Designing a minibinder against archaeal ribonuclease P

An arginine set among other basic residues on a helix is the most distinctive residue of this site on archaeal ribonuclease P, an enzyme that processes transfer RNA precursors. The binder is a helical protein of 72 residues. Every structure and outcome here is computed, and none rests on a binding measurement.

Target sequence: MPRSRSKKNRRKQRAHAHSAHLSSLLLDSSMPMAVRHNAARHLRKVSMRHRISLISSINHAICRNCQSALIPGKSSRVRIRSGIRCTTCLNCGHVRRFGSQSKSGGGYDF

Starting binder sequence: MDEEDEMMIQPFKKVKEMIKQFVKKGKTKLAVKLLDYYPEFKLEEIDEEENEDEFEEKVNEIIKKFKEDAKQ

Co-folded model of the target and the binder:
């Protein structure tokens, strides 16, 4: 039986609300890192399952290898080398590189 | 304000408030466990079969259950 269009829209809307909720926890500096790591892991699962595009600052705060939260100075290390921002996940060692000029929109905050 | 957007957001606001209270009380493991419960709510099944009122009720039921467990 085909699913109604309104129910499909509600599932997607609920997934967007869930992703916004997880994003707010991931970015909340008052939360313990255990909560922020868990939020990052679930946020990646929700985004992939429902094909939700995350904004660059959120995408760049989730490790592509182990899905840990990437918080500079706490769970990640950021270095600038020749104008390239290199973010190292302290949980698994994965390094992600962002261009200083054309792609620096993914580098963020402290 | 879009009423549908508010209905989708309100249950997550309740969950976030409970997480904040657990963290404030030093119960970080319970806060993490509540985050894990979202997949176990099976909210995707609710989207297929039920209205939004049933979604909010199920979220409230889980919050109540967590509050009871937290008192032990």
């Amino acid at each position: 039986m085909p699913r109604s269009r309104s129910k499909k829209n509600r599932r997607k809307q609920r997934a967007h609300a869930h992703s916004a909720h997880l994003s707010s926890l991931l970015l909340d500096s008052s939360m313990p890192m255990a909560v922020r790591h868990n939020a990052a892991r679930h946020l990646r699962k929700v985004s992939m399952r429902h094909r939700i595009s995350l904004i660059s600052s959120i995408n760049h705060a989730i490790c592509r290898n182990c899905q840990s939260a990437l918080i500079p100075g706490k769970s990640s290390r950021v270095r600038i080398r020749s104008g390239i921002r290199c973010t190292t996940c302290l949980n698994c060692g994965h390094v992600r590189r962002f261009g200083s000029q054309s792609k620096s929109g993914g580098g963020y905050d402290f | 304000m879009d009423e549908e957007d508010e209905m989708m957001i309100q249950p997550f606001k309740k969950v976030k408030e409970m997480i904040k209270q657990f963290v404030k009380k030093g119960k970080t493991k319970l806060a993490v466990k509540l985050l894990d419960y979202y997949p176990e709510f099976k909210l995707e099944e609710i989207d297929e079969e039920e209205n939004e009122d049933e979604f909010e009720e199920k979220v409230n039921e889980i919050i109540k259950k967590f509050k009871e467990d937290a008192k032990q």

That arginine is the target's Arg14. All mutations are in the binder, and each mutant is made from and compared with the parent sequence, meaning the best design so far.

1. Phe12, in the binder's first helix, rests against target Ala17, His18 and His21. What does Phe12 to Asn do? Prediction: The mutation is predicted to be neutral, and the parent sequence stays. Asn12 only grazes target Arg14, and binder Lys16 and Ile19 lose contacts, so the aromatic ring appears dispensable.

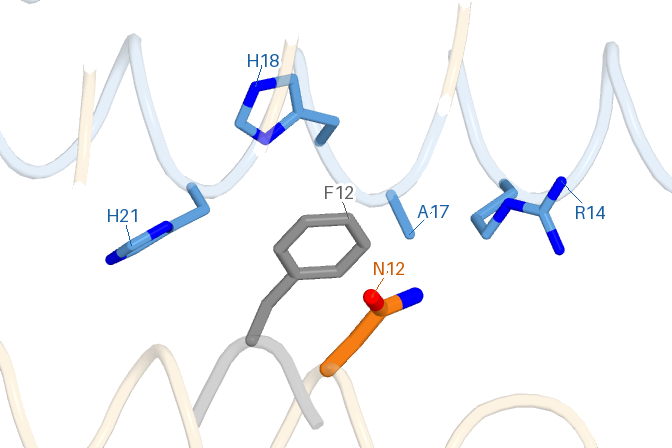
Phe12 to Asn near target Arg14, Ala17, His18 and His21, with the old side chain gray, the new one orange and target residues blue. In every panel, a dashed line is a polar contact in that particular model; the discussion ignores those that don't recur across predictions.

2. Glu48, in the second helix, just brushes target Lys7 and Arg11. How does Glu48 to Met fare? Prediction: It scores level with the parent sequence and is not kept. Met48 has no lasting target contact, suggesting that this peripheral charge contributes little.

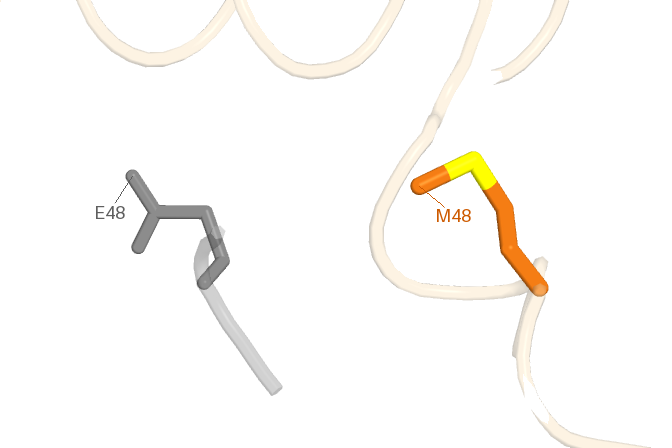
Glu48 to Met, with the old binder laid onto the new pose and no target residue close enough to draw.

3. In the second helix, Ala31 grazes target Val35, while Leu35 lies against target Leu25 and Asn38. What follows from Ala31 to Val with Leu35 to Lys? Prediction: The mutant scores far below the parent sequence and is discarded. No reliable binding pose emerges. A charge in a hydrophobic patch or crowding by the branched valine could each be responsible.

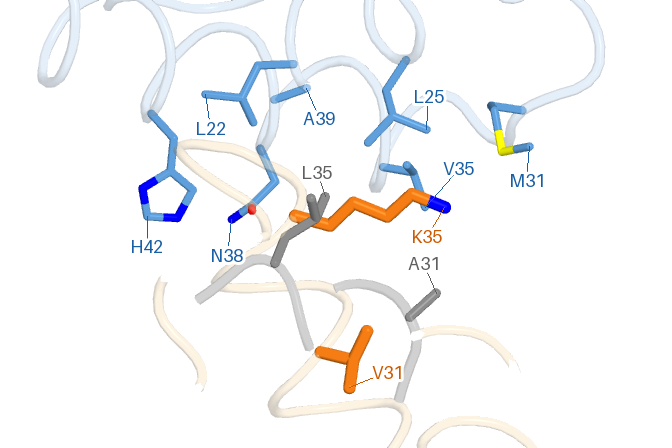
Leu35 to Lys and Ala31 to Val, laid onto the earlier pose near target Leu22, Leu25, Val35 and Asn38.

4. What about Ala31 to Glu alone, at the same light contact with target Val35? Prediction: This is computed to be strongly unfavorable and is dropped. The model cannot place the binder with confidence. Since the valine mutant also fares badly, position 31 may have room only for a small side chain.

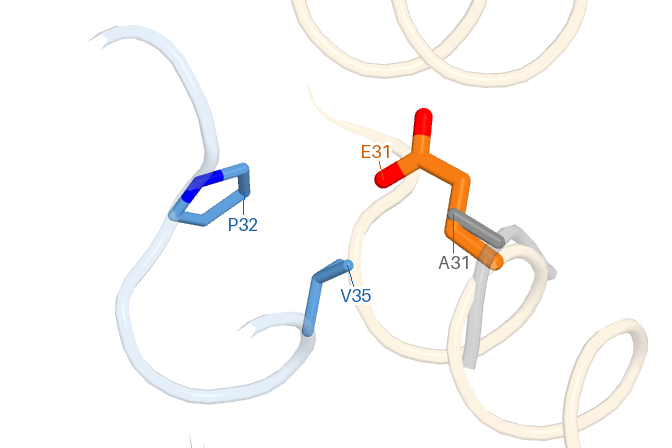
Ala31 to Glu beside target Pro32 and Val35.

5. Phe12 sits against target Ala17, His18 and His21, and Pro39, in the second helix, against target His42. What is the effect of Phe12 to Arg with Pro39 to Asp? Prediction: The modelled interface improves, and this mutant becomes the parent sequence. Arg12 only skims target Ala17 and His21, whereas Asp39 hydrogen-bonds to target His18 and touches His42. Binder Ile46 also gains a backbone hydrogen bond to target Arg14. An acid plausibly suits the histidines, and losing proline may steady the helix, but neither mutation is tested alone.

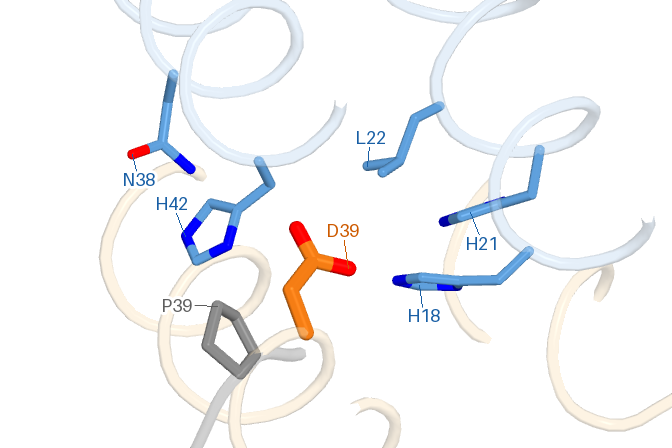
Pro39 to Asp near target His18 and His42, with the old binder laid onto the new pose.

6. In the second helix, Glu40 touches target His42 and forms a salt bridge with Lys45, while Asp47 pairs with target Arg49. How do Glu40 to Tyr and Asp47 to His compare? Prediction: The pair is inferior by the score and is set aside. Tyr40 has no stable contact; His47 leans on target Arg49 and makes a backbone hydrogen bond to Arg11. Losing charge pairing on this basic surface is the likely cost.

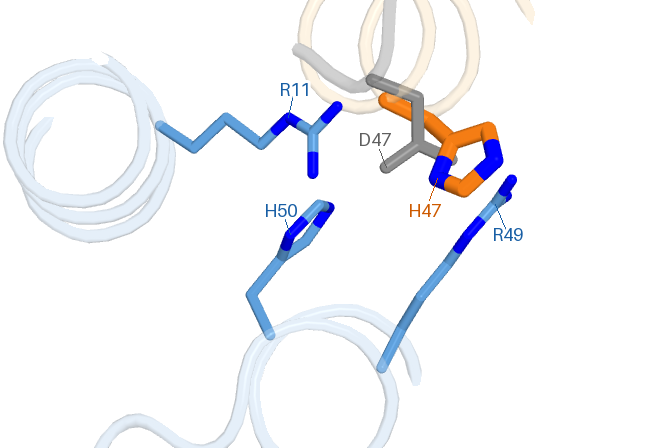
Asp47 to His near target Arg11, Arg49 and His50.

7. Ile46, in the second helix, nestles among target Arg11, Arg14, Ala15 and His50, its backbone hydrogen-bonded to Arg14. Glu49, in the following loop, touches target Lys7 and Arg14 and pairs with Arg11. What do Ile46 to Phe and Glu49 to Asp do? Prediction: The score hardly moves, so the parent sequence stands. Phe46 retains only the backbone bond, and Asp49 has no persistent contact. The contacts do not explain why these losses cost so little.

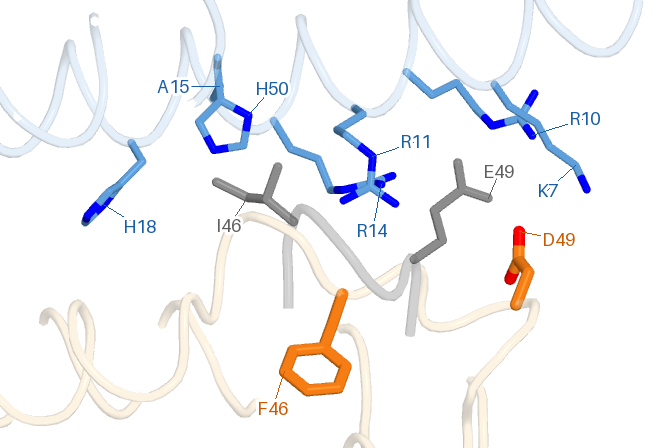
Ile46 to Phe and Glu49 to Asp near target Lys7, Arg11, Arg14, Ala15 and His50.

8. Val23, in the first helix, meets target Pro32, and Leu35 lies against target Leu25, Asn38 and Ala39. What comes of Val23 to Thr with Leu35 to Arg? Prediction: The pair is predicted to be highly deleterious and is rejected. No dependable pose is found. As with lysine, a charge at position 35 probably suits the hydrophobic patch poorly, although the polar threonine may contribute.

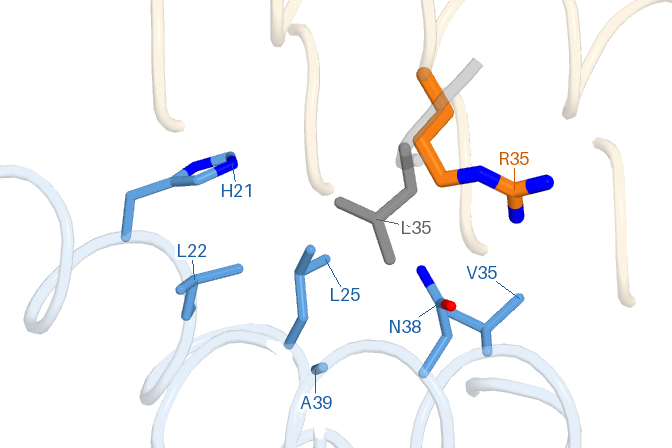
Leu35 to Arg, laid onto the earlier pose near target Leu22, Leu25, Val35 and Ala39.

9. Lys42, in the binder's second helix, lies against target His18. What happens with Lys42 to Ser? Prediction: The modelled interface deteriorates, and lysine stays. Ser42 still touches target His18, so the contacts offer no clear cause. A long side chain may cover the ring better, and lysine favors a helix more than serine does.

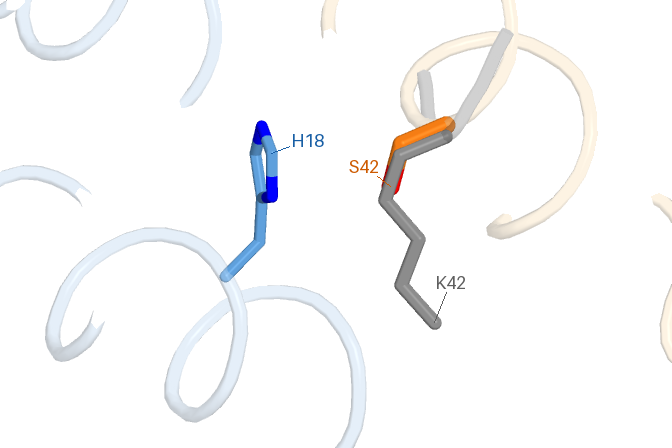
Lys42 to Ser beside target His18.

10. Glu40 touches target His42 and pairs with Lys45, while Leu43, in the same helix, rests on target Val46 and Arg49. How does Glu40 to Gln with Leu43 to Asp score? Prediction: It falls far below the parent sequence and is abandoned. Gln40 loses steady contact, and Asp43 forms a salt bridge with target Arg49 but leaves Val46. Binder Ile46 loses its backbone bond to target Arg14. The new charge pair apparently cannot repay these losses.

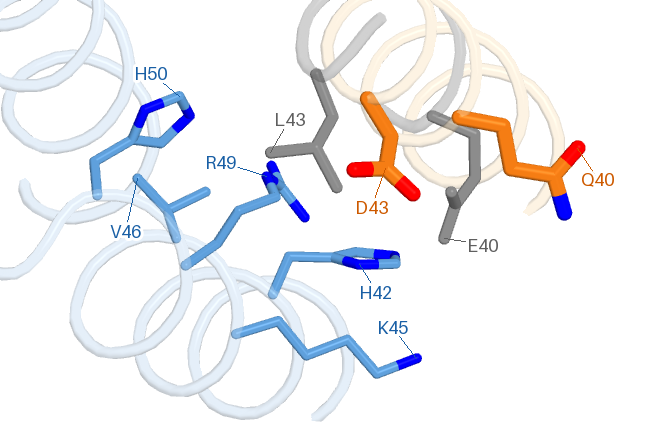
Leu43 to Asp and Glu40 to Gln near target His42, Lys45, Val46 and Arg49.

11. Val32, in the second helix, sits against target Ala34, Val35 and Asn38. What does Val32 to Ala change? Prediction: The mutation is computed to be unfavorable and is not retained. Ala32 still meets target Ala34 and Val35, and its backbone hydrogen-bonds to Asn38, but the smaller side chain probably fills this nonpolar spot less well.

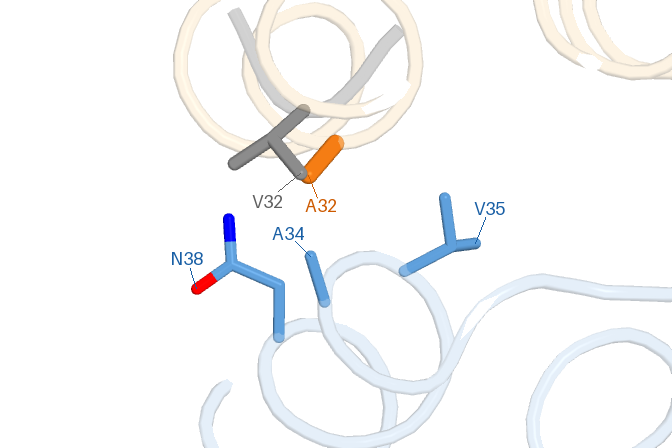
Val32 to Ala against target Ala34, Val35 and Asn38.

12. Glu45, in the second helix, grazes target Arg14, while Ile46 bonds to it through the backbone and touches target Arg11, Ala15 and His50. What results from Glu45 to Ile with Ile46 to Phe? Prediction: The combination is predicted to be neutral, leaving the parent sequence in place. Both new residues make backbone hydrogen bonds to target Arg14, and Ile45 lies against Arg11, perhaps offsetting the packing lost at position 46.

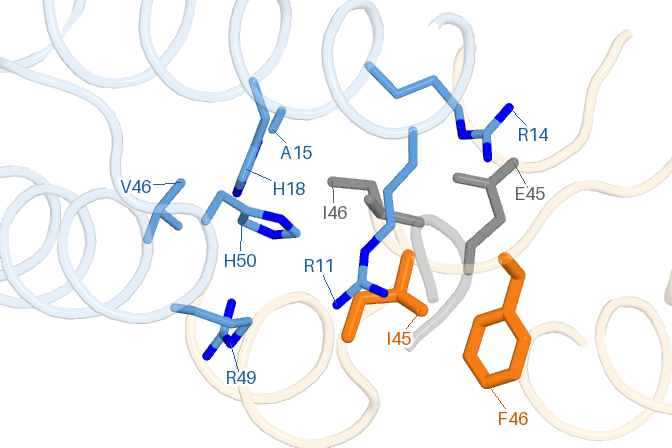
Ile46 to Phe and Glu45 to Ile near target Arg11, Arg14, Ala15 and His50.

13. Leu43 rests on target Val46 and Arg49; binder Glu49 touches target Lys7 and Arg14 and pairs with Arg11. What is expected of Leu43 to Met with Glu49 to Asp? Prediction: The modelled interface improves greatly, making this the parent sequence. Met43 extends across target Lys45, Val46, Arg49 and His50, and Asp49 forms salt bridges with target Arg10 and Arg14. Binder Asp47 gains a hydrogen bond to target His50. Flexible methionine may fit this surface better, but Asp49 makes no such bridges in mutant 7, so the two mutations may work together.

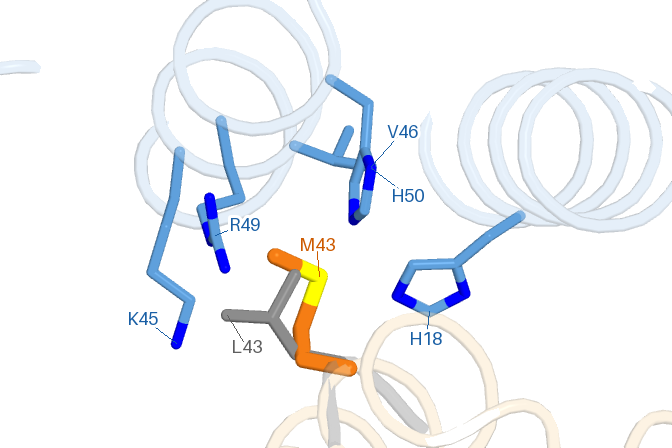
Leu43 to Met near target Lys45, Val46, Arg49 and His50.

14. Binder Glu45 now lies along target Arg14, with both a salt bridge and a backbone hydrogen bond to it. How does Glu45 to Phe fare? Prediction: It is superior by the score and joins the parent sequence. Phe45 gives up the salt bridge but keeps the backbone bond and the packing. An aromatic ring can lie favorably against arginine, and nearby binder acids may already satisfy the charge.

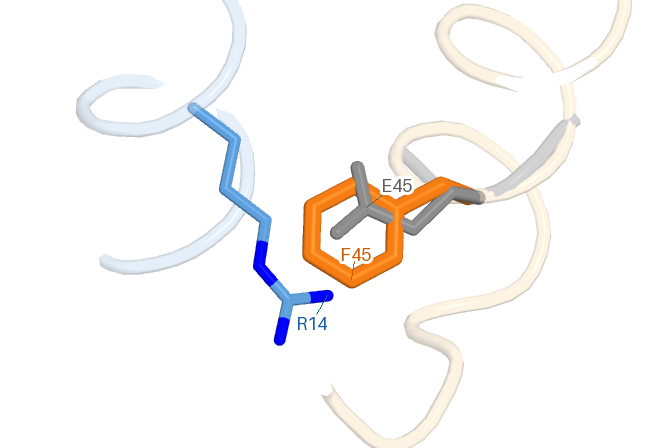
Glu45 to Phe beside target Arg14.

15. Phe45 lies against target Arg14 and bonds to it through the backbone, while Asp49 pairs with target Arg10 and Arg14. What do Phe45 to Arg and Asp49 to Glu bring? Prediction: They are computed to be very unfavorable and are dropped. Arg45 scarcely reaches target Arg14, Glu49 only brushes target Lys7 and Arg14, and binder Glu50 loses its backbone bond to Arg14. Repulsion between arginines and a misplaced longer acid are both plausible causes.

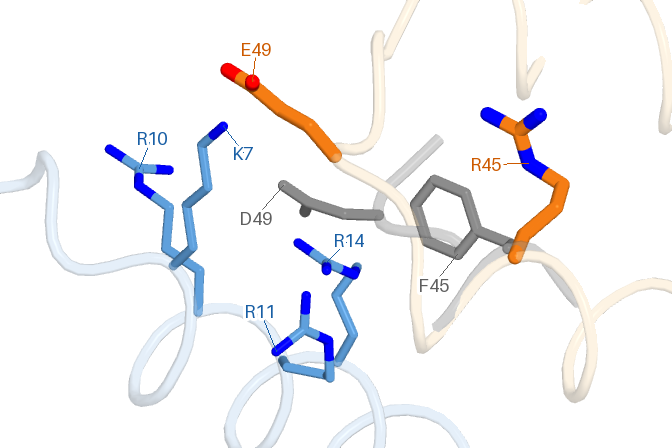
Asp49 to Glu and Phe45 to Arg near target Lys7, Arg10, Arg11 and Arg14.

16. Binder Leu35 touches target Leu25 and Val35, and binder Lys42 touches target His18. What follows from Leu35 to Phe with Lys42 to Gln? Prediction: The mutant scores far below the parent sequence, which stays. Phe35 also reaches target Leu22, Asn38, Ala39 and His42, and Gln42 remains on His18, but binder Arg12, Ile19 and Val32 lose contacts. The bulky ring may wedge the helices apart, though replacing Lys42 is also costly in mutant 9.

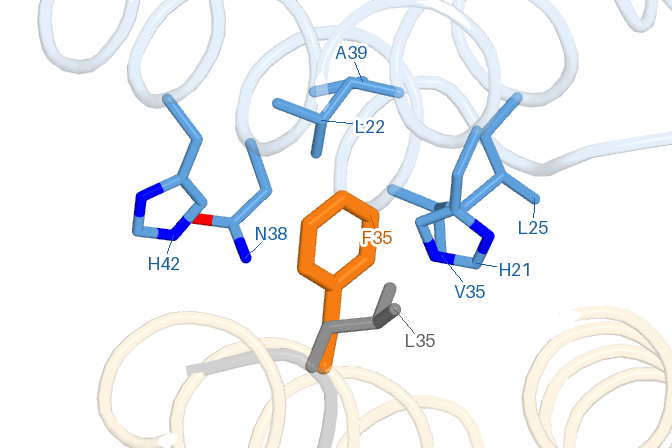
Leu35 to Phe among target Leu22, Leu25, Val35, Asn38, Ala39 and His42.

17. Thr28, early in the second helix, meets target Pro32, while Ile62, in the third, has no regular target contact. What is the effect of Thr28 to Pro with Ile62 to Leu? Prediction: The pair scores about the same as the parent sequence and is not adopted. Pro28 preserves the contact, and Leu62 remains away from the target. Proline is often tolerated near the start of a helix.

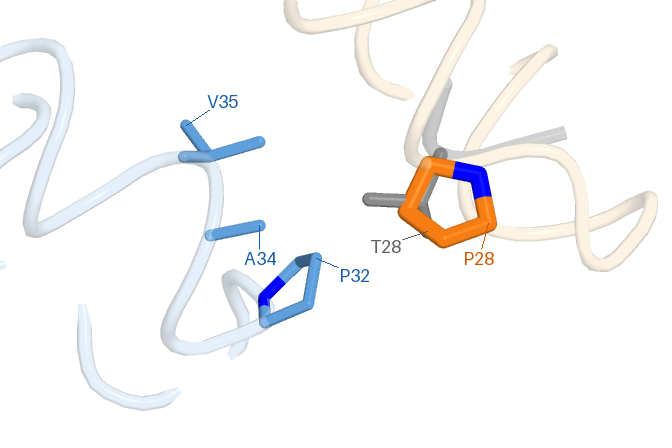
Thr28 to Pro near target Pro32, Ala34 and Val35.

18. Asp39 hydrogen-bonds to target His18, touches His42 and pairs with Lys45; binder Phe45 lies along target Arg14. How do Asp39 to Leu and Phe45 to Asp fare? Prediction: The modelled interface deteriorates sharply, and both are discarded. Leu39 meets target Leu22 and His42 but makes no polar bonds. Asp45 forms a salt bridge with target Arg14 while losing the packing and backbone bond. Each position probably receives chemistry better suited to the other.

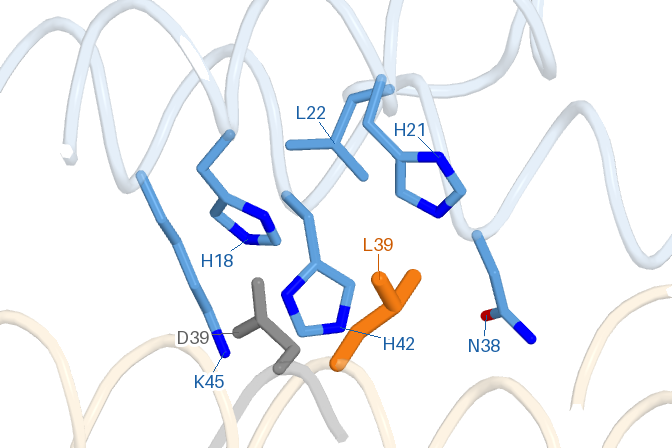
Asp39 to Leu near target His18, Leu22, His42 and Lys45.

19. Met7, in a loop near the binder's beginning, has no consistent target contact. What does Met7 to Ile do? Prediction: It is predicted to be neutral and is not carried forward. Ile7 also stays clear of the target, which likely explains the indifference.

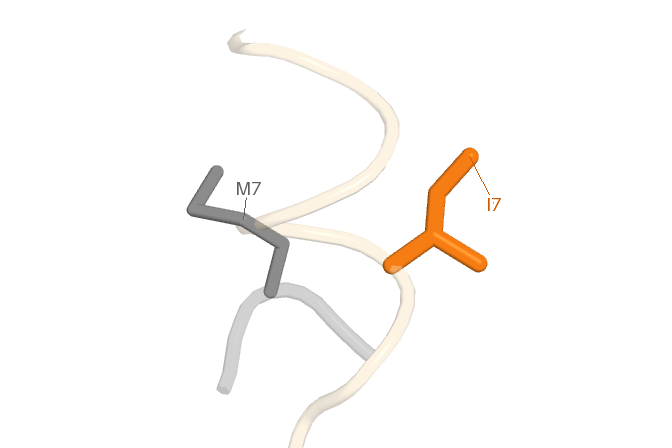
Met7 to Ile, with the old binder laid onto the new pose and no target residue close enough to draw.

The best design is mutant 14, carrying Phe12 to Arg, Pro39 to Asp, Leu43 to Met, Glu45 to Phe and Glu49 to Asp. It scores far above the starting binder, and its interface is predicted with confidence.

Final binder sequence: MDEEDEMMIQPRKKVKEMIKQFVKKGKTKLAVKLLDYYDEFKMEFIDEDENEDEFEEKVNEIIKKFKEDAKQ

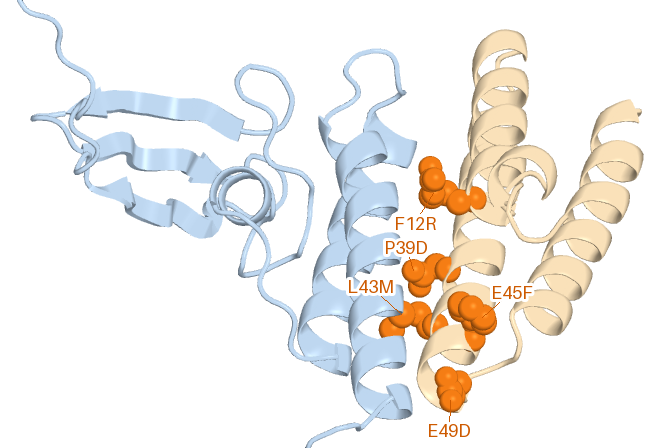
The final complex, with the target pale blue, the binder pale orange and side chains that differ from the start as orange spheres.

The predictions favor a binder whose second helix and following loop carry most of the interface. Toward target Leu25, Ala34 and Val35, they favor a close nonpolar fit, with small Ala31 and medium-sized Val32 and Leu35. In the middle, they favor acidic Asp39 toward target His18 and Lys45, long Lys42 against target His18, and flexible, hydrophobic Met43 over target Val46. At the basic end, they favor aromatic Phe45 against target Arg14, Asp47 toward target Arg49 and His50, and Asp49 toward target Arg10 and Arg14. Binder positions 7, 12, 28, 46, 48 and 62 appear tolerant of the substitutions tried.

The predictions argue against enlarging binder position 31 or shrinking 32 or 42. With less certainty, because the mutations come in pairs, they also disfavor charge or bulk at 35, charge at 43 or 45, and removing the acids at 39, 40 or 47. Even on this basic target, a new salt bridge is not expected to make up for lost packing.